# An antibody Fv against a bacterial DUF4160 protein

The surface this binder covers is a patch of beta strands, with acidic loops on one side and a helix on the other. A tryptophan, a tyrosine and a valine offer places to pack, and charged side chains lie around them. The target is a bacterial DUF4160 domain-containing protein, and the binder is an antibody Fv.

Target sequence: MPTVFRHLGFRFFFYANEGTPREPVHIHVDSAEGEAKFWMQPVIHVAYNDGYSARTLRQLHEIVEANRNRIERAWYDFFGN

Starting heavy (VH) and light (VL) chains: VH: QVQLKQSDAELVKPGASVKISCKASGYSIDFDPLHWVKQKPEQGLDWIGYINAGYDKIKYNEKFKDKVTLTADKSSSTASMHLNSLTSEDSAVYFCKRVHNLFDYWGQGTTLTVSS VL: DILMTQSHKFMSTSVGDRVSITCKASQDILNLLAWYQQKPGRSPKVLIYSASKRYTGVPDRFTGSGSGTDFTLTISNVQSEDLTDYFCQQSLSSALTFGVGTKLELK

Backbone model:
Amino acid sequence: MPTVFRHLGFRFFFYANEGTPREPVHIHVDSAEGEAKFWMQPVIHVAYNDGYSARTLRQLHEIVEANRNRIERAWYDFFGN
Amino acid sequence: QVQLKQSDAELVKPGASVKISCKASGYSIDFDPLHWVKQKPEQGLDWIGYINAGYDKIKYNEKFKDKVTLTADKSSSTASMHLNSLTSEDSAVYFCKRVHNLFDYWGQGTTLTVSS
Amino acid sequence: DILMTQSHKFMSTSVGDRVSITCKASQDILNLLAWYQQKPGRSPKVLIYSASKRYTGVPDRFTGSGSGTDFTLTISNVQSEDLTDYFCQQSLSSALTFGVGTKLELK
């Protein structure tokens, strides 16, 4: 499972085994506090949240927004589109 | 196309156990949490728990912790809910559901009737 | 647990009208709110996700609005097939909770 980046104790990554059927572009975020998944399209939004407070999840959404291009490029590089 | 197909309605005696299954097609049950929900007429919906086969993680609503066991078989893409020590309070329609914003699907429901 | 409150269990309307159904969360849930339609004997069908996004295939007469704690489902130009039950669901917490529902009835 490739780590795309780390920021402020959070790990942003993909699962390599999410290929059949291929899901839309997304990013997983985990830490000691919890785990979440964000869909990148059509707009960045939470797929699910487990353990993060509303405040932390808002912070994570901002981080994902700021890194949209990096995440989407890493996705297409890893999964081939 | 994505489907969640549940097992047929059950009529059982008090004290028995039952297994309700939910077979996913069109996607893999290890992609995200699969939730179970109980619905009684006029009482609304109660969350039972979820199983995330991809992370080997299970969570239960405390209300159902001693009543319910959740399992999943990745090879058949089938999740199951086992209810034990049945009483009339367990009579309800039970749904499996995927909560994923873009892929929000419900099974067709399984009616459980516990009758003496 | 996050309590979801729908203040009206029943609402009366006429075909062609505009009706608004409300849902209030006991804490800030961001936009992690979905609206469902459920017909008798059927499983729920999602109408709105992320508070305001229409699910694929849902008519544009259904709109969702709100964030934080106060959410609204608005049905414009009500059709006869819309006279059924509607409920909200929060997903900020993985322990999902639901509103008790609002039944939309013919006036």
């Amino acid at each position: 499972m490739p780590t795309v980046f780390r920021h402020l104790g959070f790990r942003f990554f993909f699962y390599a085994n999410e290929g059949t059927p291929r899901e839309p572009v997304h990013i997983h975020v985990d830490s000691a506090e919890g785990e979440a998944k964000f869909w990148m399209q059509p707009v960045i939004h939470v797929a699910y949240n487990d353990g993060y407070s509303a405040r932390t999840l808002r912070q994570l959404h901002e981080i994902v927004e700021a890194n949209r291009n990096r995440i989407e490029r890493a996705w297409y590089d890893f999964f081939g589109n | 196309q994505v489907q969640l197909k549940q097992s047929d309605a059950e009529l059982v005696k008090p004290g028995a156990s039952v297994k309700i299954s939910c077979k996913a097609s069109g996607y893999s049950i290890d992609f995200d949490p699969l939730h179970w929900v109980k619905q009684k007429p006029e009482q609304g919906l109660d969350w039972i728990g979820y199983i995330n086969a991809g992370y080997d993680k299970i969570k239960y609503n405390e209300k159902f912790k001693d009543k319910v066991t959740l399992t999943a078989d990745k090879s058949s893409s089938t999740a199951s809910m086992h209810l034990n020590s049945l009483t009339s309070e367990d009579s309800a329609v039970y749904f499996c559901k995927r909560v994923h914003n873009l892929f929000d699907y419900w099974g067709q429901g399984t009616t459980l009737t516990v009758s003496s | 647990d996050i309590l979801m409150t729908q203040s009206h269990k029943f609402m009366s309307t006429s075909v062609g009208d505009r009706v608004s159904i409300t849902c209030k969360a006991s804490q800030d849930i961001l936009n992690l709110l979905a609206w469902y339609q459920q017909k008798p004997g059927r499983s729920p069908k999602v109408l709105i996700y992320s508070a305001s996004k229409r699910y694929t295939g849902v008519p544009d007469r259904f709109t969702g609005s709100g964030s934080g704690t106060d959410f609204t489902l608005t049905i414009s130009n009500v059709q006869s097939e819309d006279l059924t039950d509607y409920f909200c669901q929060q997903s900020l917490s993985s322990a999902l909770t639901f509103g008790v529902g609002t039944k939309l009835e013919l006036k």

All structures here are computed, and each outcome comes from a model's rating of the interface, with nothing measured. Numbering runs sequentially along each chain, without an antibody numbering scheme. Binder residues are labelled heavy or light. Each round makes one swap in the incumbent, the best design so far.

Round 1. Heavy Phe31→Leu replaces a CDR-H1 ring that packs on the target's loop residues Glu18, Pro21 and Glu23. The variant is neither a better nor a poorer predicted binder, so the starting design stays. Leucine keeps both glutamate contacts and loses the proline, suggesting that the phenyl ring offers little that a smaller hydrophobic group cannot.

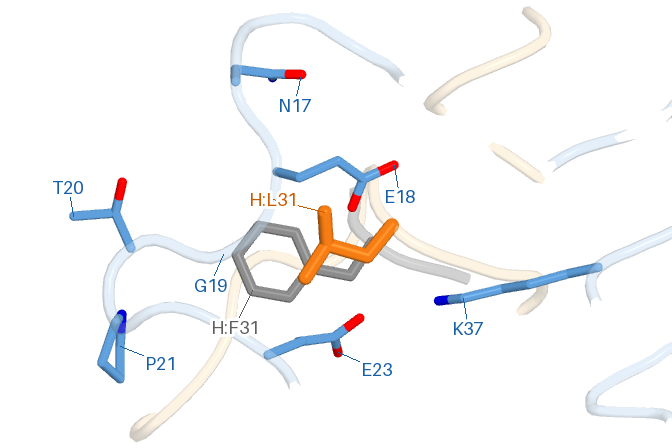
Heavy Phe31→Leu near target Glu18, Pro21 and Glu23, with the old side chain gray, the new one orange and target residues blue. Throughout, dashed lines are the polar contacts of just the one model drawn; the description keeps to bonds found in a majority of the models.

Round 2. Heavy Phe103→Asn alters a CDR-H3 residue resting on target Pro24 and Trp39. Predicted binding is about the same, and the swap is dropped. Asparagine makes no lasting contact with the target, so the old packing appears dispensable, perhaps because heavy His100 and Leu102 also cover Trp39.

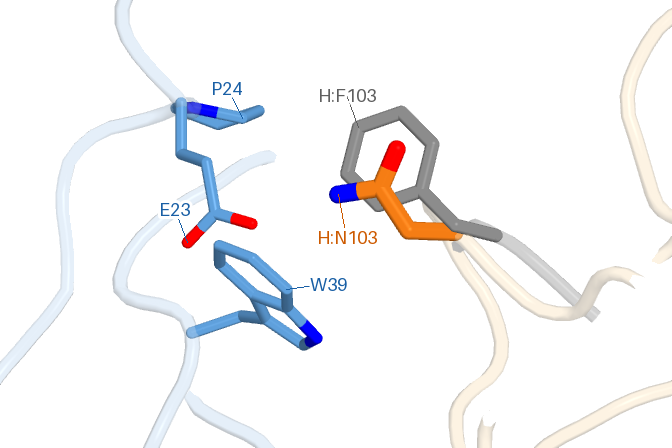
Heavy Phe103→Asn with target Glu23, Pro24 and Trp39.

Round 3. Light Ser94→Arg changes a CDR-L3 serine that sits against target Asp50 and hydrogen-bonds to it. This is a poorer predicted binder, and the incumbent stands. Arginine does form a salt bridge with Asp50, in place of the serine's hydrogen bond. That aspartate already pairs with heavy Lys57 and Lys59, however, so another long, positive side chain may crowd the site.

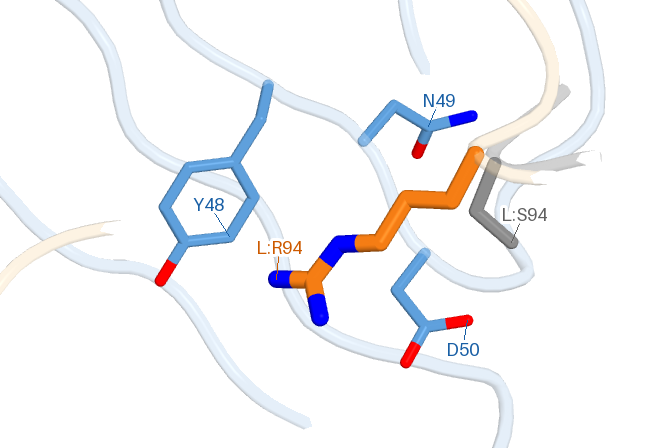
Light Ser94→Arg beside target Tyr48, Asn49 and Asp50.

Round 4. Light Ser91→Gly removes a CDR-L3 side chain at a position that only grazes target Asn49. The variant is an equivalent predicted binder and is set aside. Glycine stays just as marginally in contact, so the serine probably contributes little to the interface.

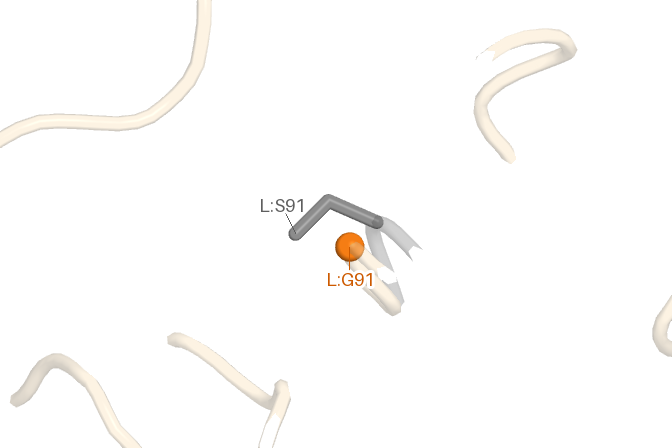
Light Ser91→Gly, with no target residue near enough to be drawn.

Round 5. Light Leu32→Gly takes away the CDR-L1 side chain that packs on target Val46. The result is a far poorer predicted binder, and leucine is retained. Glycine has no stable target contact, and the pose shifts. Heavy Arg98 loses its salt bridge to target Glu23 and heavy Phe103 leaves target Pro24, although heavy Tyr55 gains contacts. Changes this distant suggest that the leucine helps seat the whole Fv.

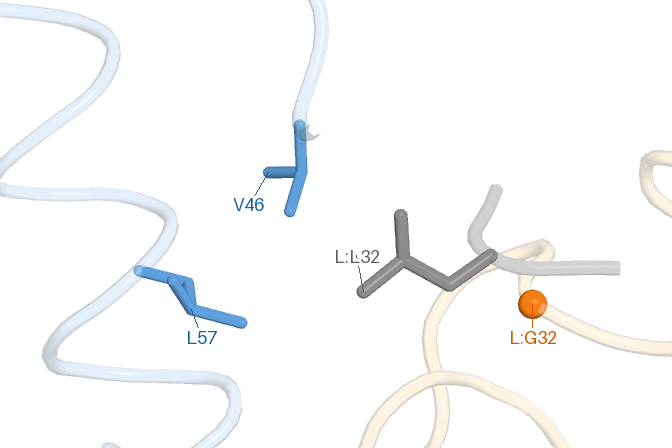
Light Leu32→Gly with target Val46 and Leu57.

Round 6. Heavy Leu102→Tyr puts an aromatic ring where CDR-H3 packs on target Trp39. Predicted binding holds level, leaving the incumbent in place. The tyrosine lies against target Pro42 and His45 instead, apparently trading one patch of contact for another of similar worth.

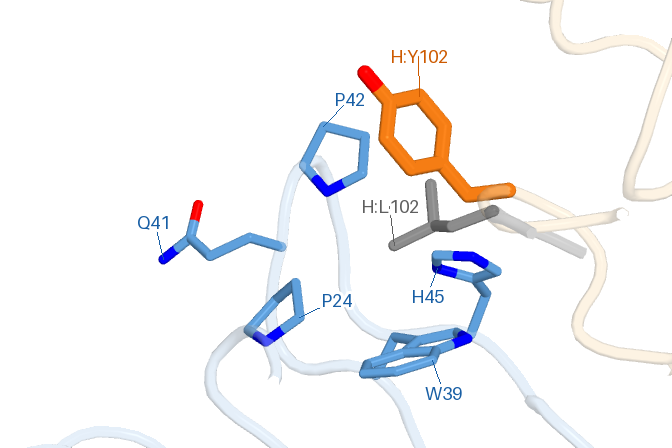
Heavy Leu102→Tyr among target Trp39, Pro42 and His45.

Round 7. Light Asp28→Gln neutralizes a CDR-L1 residue that forms a salt bridge with Arg58 on the target's helix. The variant is a comparable predicted binder and is not kept. Glutamine only brushes target Ala54 and Arg58. Salt bridges at the edge of an interface compete with water, which may be why this one is so easily spared.

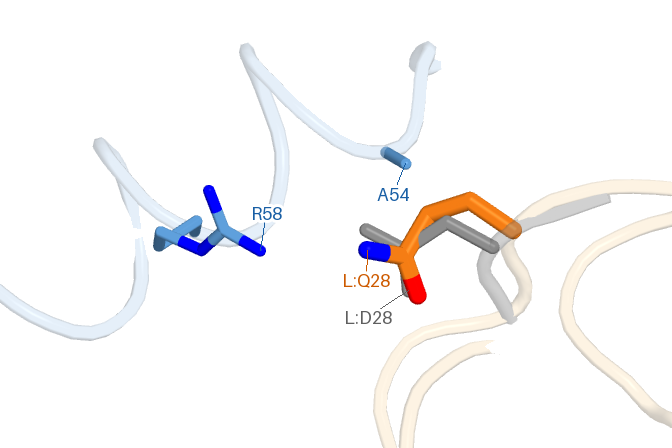
Light Asp28→Gln facing target Ala54 and Arg58.

Round 8. Heavy Phe31→Met puts a flexible side chain in place of the ring lying on target Glu18, Pro21 and Glu23. There is no real change in predicted binding, so phenylalanine stays. Methionine touches target Glu18, Gly19 and Glu23. As with leucine, a different nonpolar shape seems to gain nothing against this largely polar loop.

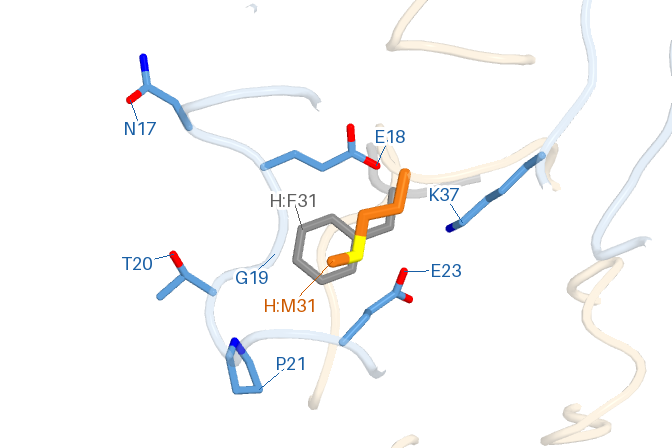
Heavy Phe31→Met near target Glu18, Gly19, Pro21 and Glu23.

Round 9. Heavy Phe31→His offers a polar ring in place of the one packing on target Glu18, Pro21 and Glu23. This variant is a better predicted binder and becomes the incumbent. Histidine packs on target Tyr15, Asn17 and Glu18, and hydrogen-bonds to both the side chain and the backbone of Asn17. Nearby, heavy Ser28 also gains a bond to that backbone. The likely advantage is that histidine can both pack and hydrogen-bond, whereas the phenylalanine, leucine and methionine side chains mainly pack.

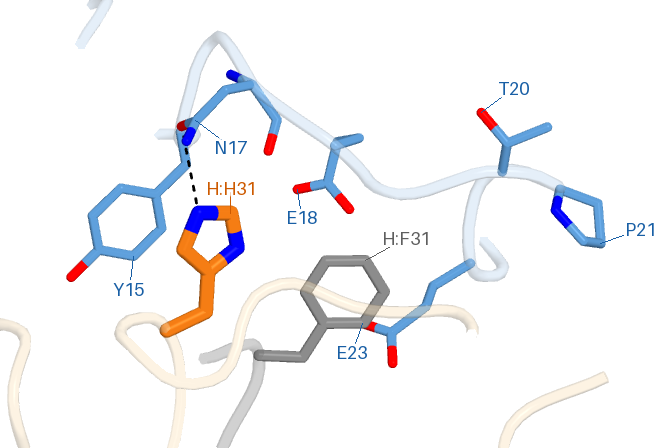
Heavy Phe31→His with target Tyr15, Asn17, Glu18 and Glu23.

Round 10. Heavy Leu102→Glu brings a charge to a position that, in the new incumbent, packs on target Pro24 and Trp39. As a predicted binder the variant is on a par with the incumbent, which remains. Glutamate packs on target Trp39 and His45 and hydrogen-bonds to both. Those bonds may just repay the cost of drawing a carboxylate out of water. With leucine, tyrosine and glutamate faring alike, the position looks permissive.

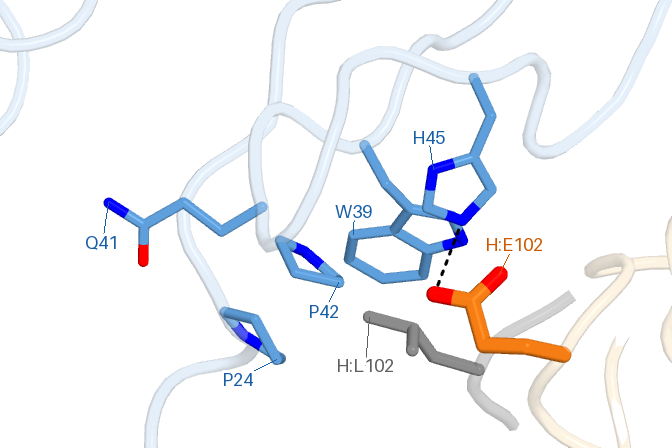
Heavy Leu102→Glu beside target Pro24, Trp39 and His45.

Round 11. Heavy His100→Val replaces a CDR-H3 ring that rests on target Lys37, Trp39 and Ala47. Predicted binding is essentially unchanged, and histidine stays. Valine keeps Trp39 and Ala47 and exchanges Lys37 for target Tyr48. Simple packing seems to be enough here, and a small branched side chain can supply it.

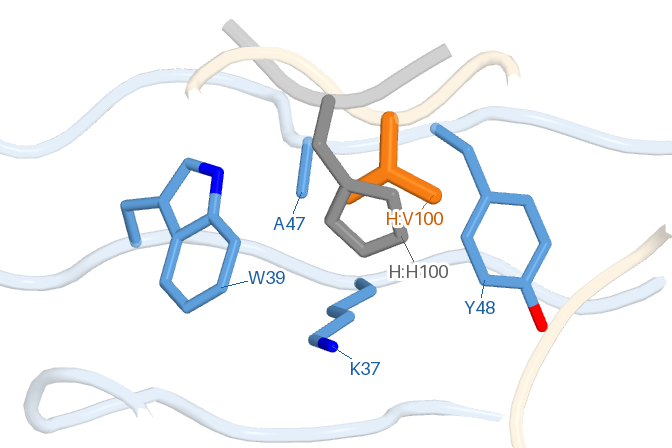
Heavy His100→Val with target Lys37, Trp39, Ala47 and Tyr48.

Round 12. Heavy Lys57→Arg changes a CDR-H2 lysine that packs on target Glu35 and forms salt bridges with both Glu35 and Asp50. The two designs are similar predicted binders, so the swap is not carried forward. Arginine preserves both bridges, and heavy Asn52 gains a hydrogen bond to Glu35. Either positive group appears to serve this acidic pair.

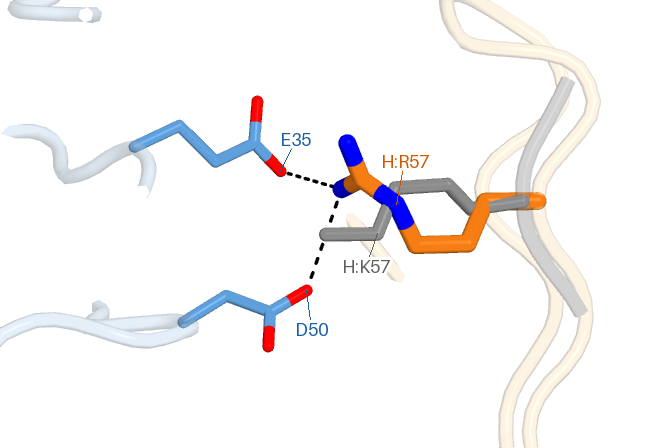
Heavy Lys57→Arg with target Glu35 and Asp50.

Round 13. Heavy Pro33→Glu replaces the CDR-H1 proline that packs on target Tyr48. The variant is a much poorer predicted binder and is discarded. The model cannot place it on the target with confidence, so there are no new contacts to interpret. Plausible causes are a lost ring contact, a loosened loop, or a negative charge brought close to target Asp50.

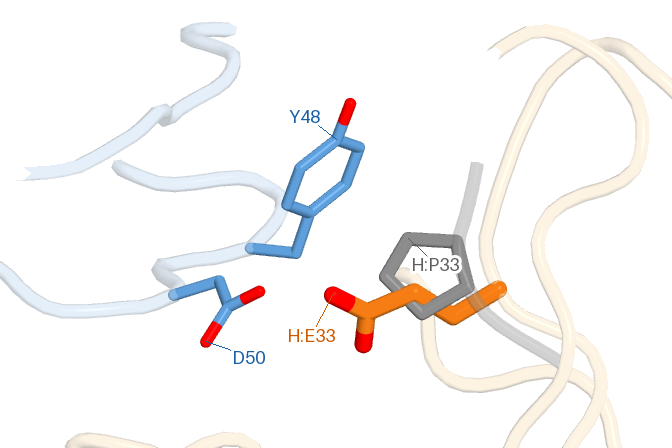
Heavy Pro33→Glu near target Tyr48 and Asp50.

Round 14. Heavy Asn52→Leu makes a CDR-H2 position hydrophobic, where asparagine has only faint contact with target Glu35 and Tyr48. A better predicted binder results, and it takes over as the incumbent. Leucine packs on Tyr48, and the pose shifts. Heavy His31 loses target Tyr15 and its bond to the Asn17 side chain, but gains packing on target Glu23 and a bond from its own backbone to target Lys37. Heavy Tyr55 now packs on Tyr15. Covering the tyrosine ring of Tyr48 with a nonpolar group probably helps, though the rearrangement may contribute too.

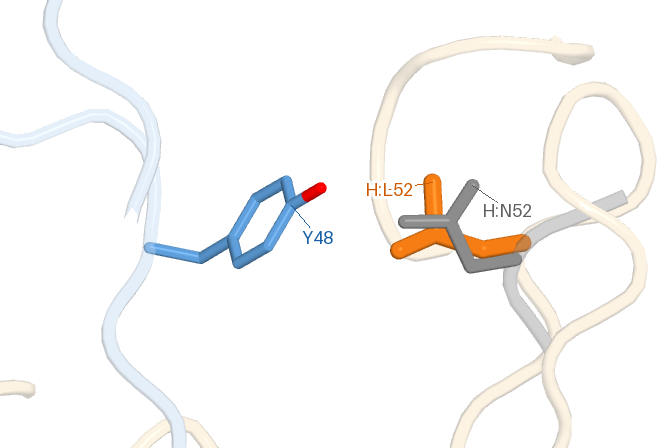
Heavy Asn52→Leu with target Tyr48, the old binder laid onto the new pose.

Round 15. Light Leu32→Phe enlarges the side chain that packs on target Val46. This is a far poorer predicted binder, so the incumbent holds. Phenylalanine keeps Val46 and also reaches target Leu57, but heavy Asn101 loses its packing on target Trp39 and its bond to the backbone of target Gln41. Heavy Tyr55 also comes off target Tyr48. Since glycine fares badly too, the site probably needs a close fit in size, with extra bulk disturbing contacts elsewhere.

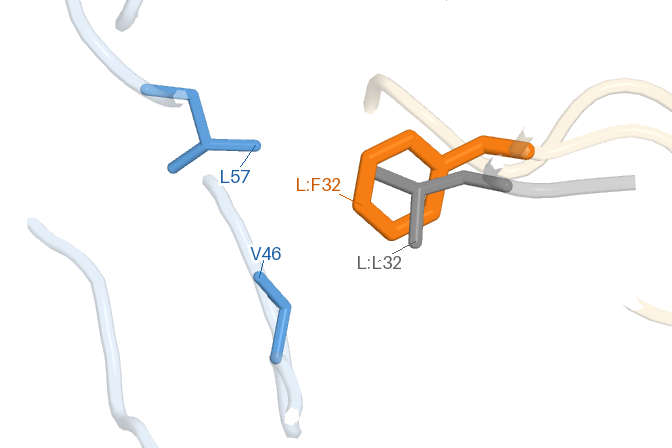
Light Leu32→Phe with target Val46 and Leu57.

The best design overall is the round 14 incumbent, carrying heavy Phe31→His + heavy Asn52→Leu. It is a far better predicted binder than the starting design, and its interface is modelled with confidence.

Final sequences: VH: QVQLKQSDAELVKPGASVKISCKASGYSIDHDPLHWVKQKPEQGLDWIGYILAGYDKIKYNEKFKDKVTLTADKSSSTASMHLNSLTSEDSAVYFCKRVHNLFDYWGQGTTLTVSS VL: DILMTQSHKFMSTSVGDRVSITCKASQDILNLLAWYQQKPGRSPKVLIYSASKRYTGVPDRFTGSGSGTDFTLTISNVQSEDLTDYFCQQSLSSALTFGVGTKLELK

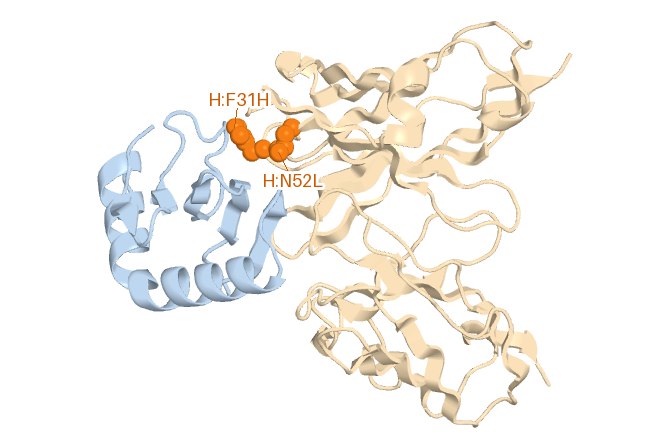
The whole final complex, with the target pale blue, the binder pale orange and the side chains that differ from the start as orange spheres.

The predictions favor a binder that fits nonpolar side chains closely onto the target's strands. Target Val46 is best served by a medium-sized aliphatic residue, light Leu32, and target Tyr48 by heavy Pro33 and Leu52. Against the target loop around Asn17 and Glu18, they favor a ring that can hydrogen-bond, heavy His31, over the nonpolar alternatives tried.

Target Glu35 and Asp50 are met by positive charge at heavy 57, where lysine and arginine do equally well, and Asp50 also by a small hydrogen-bonding serine at light 94. Heavy Tyr50, Tyr55, Lys59 and Asn101 and light Leu30 and Leu92 make further modelled contacts, but their importance is untested. Heavy 100, 102 and 103 and light 28 and 91 tolerate the swaps tried without gaining from them.

The changes the predictions disfavor are glycine or phenylalanine at light 32, glutamate at heavy 33, and arginine at light 94, beside an aspartate that already has positive partners.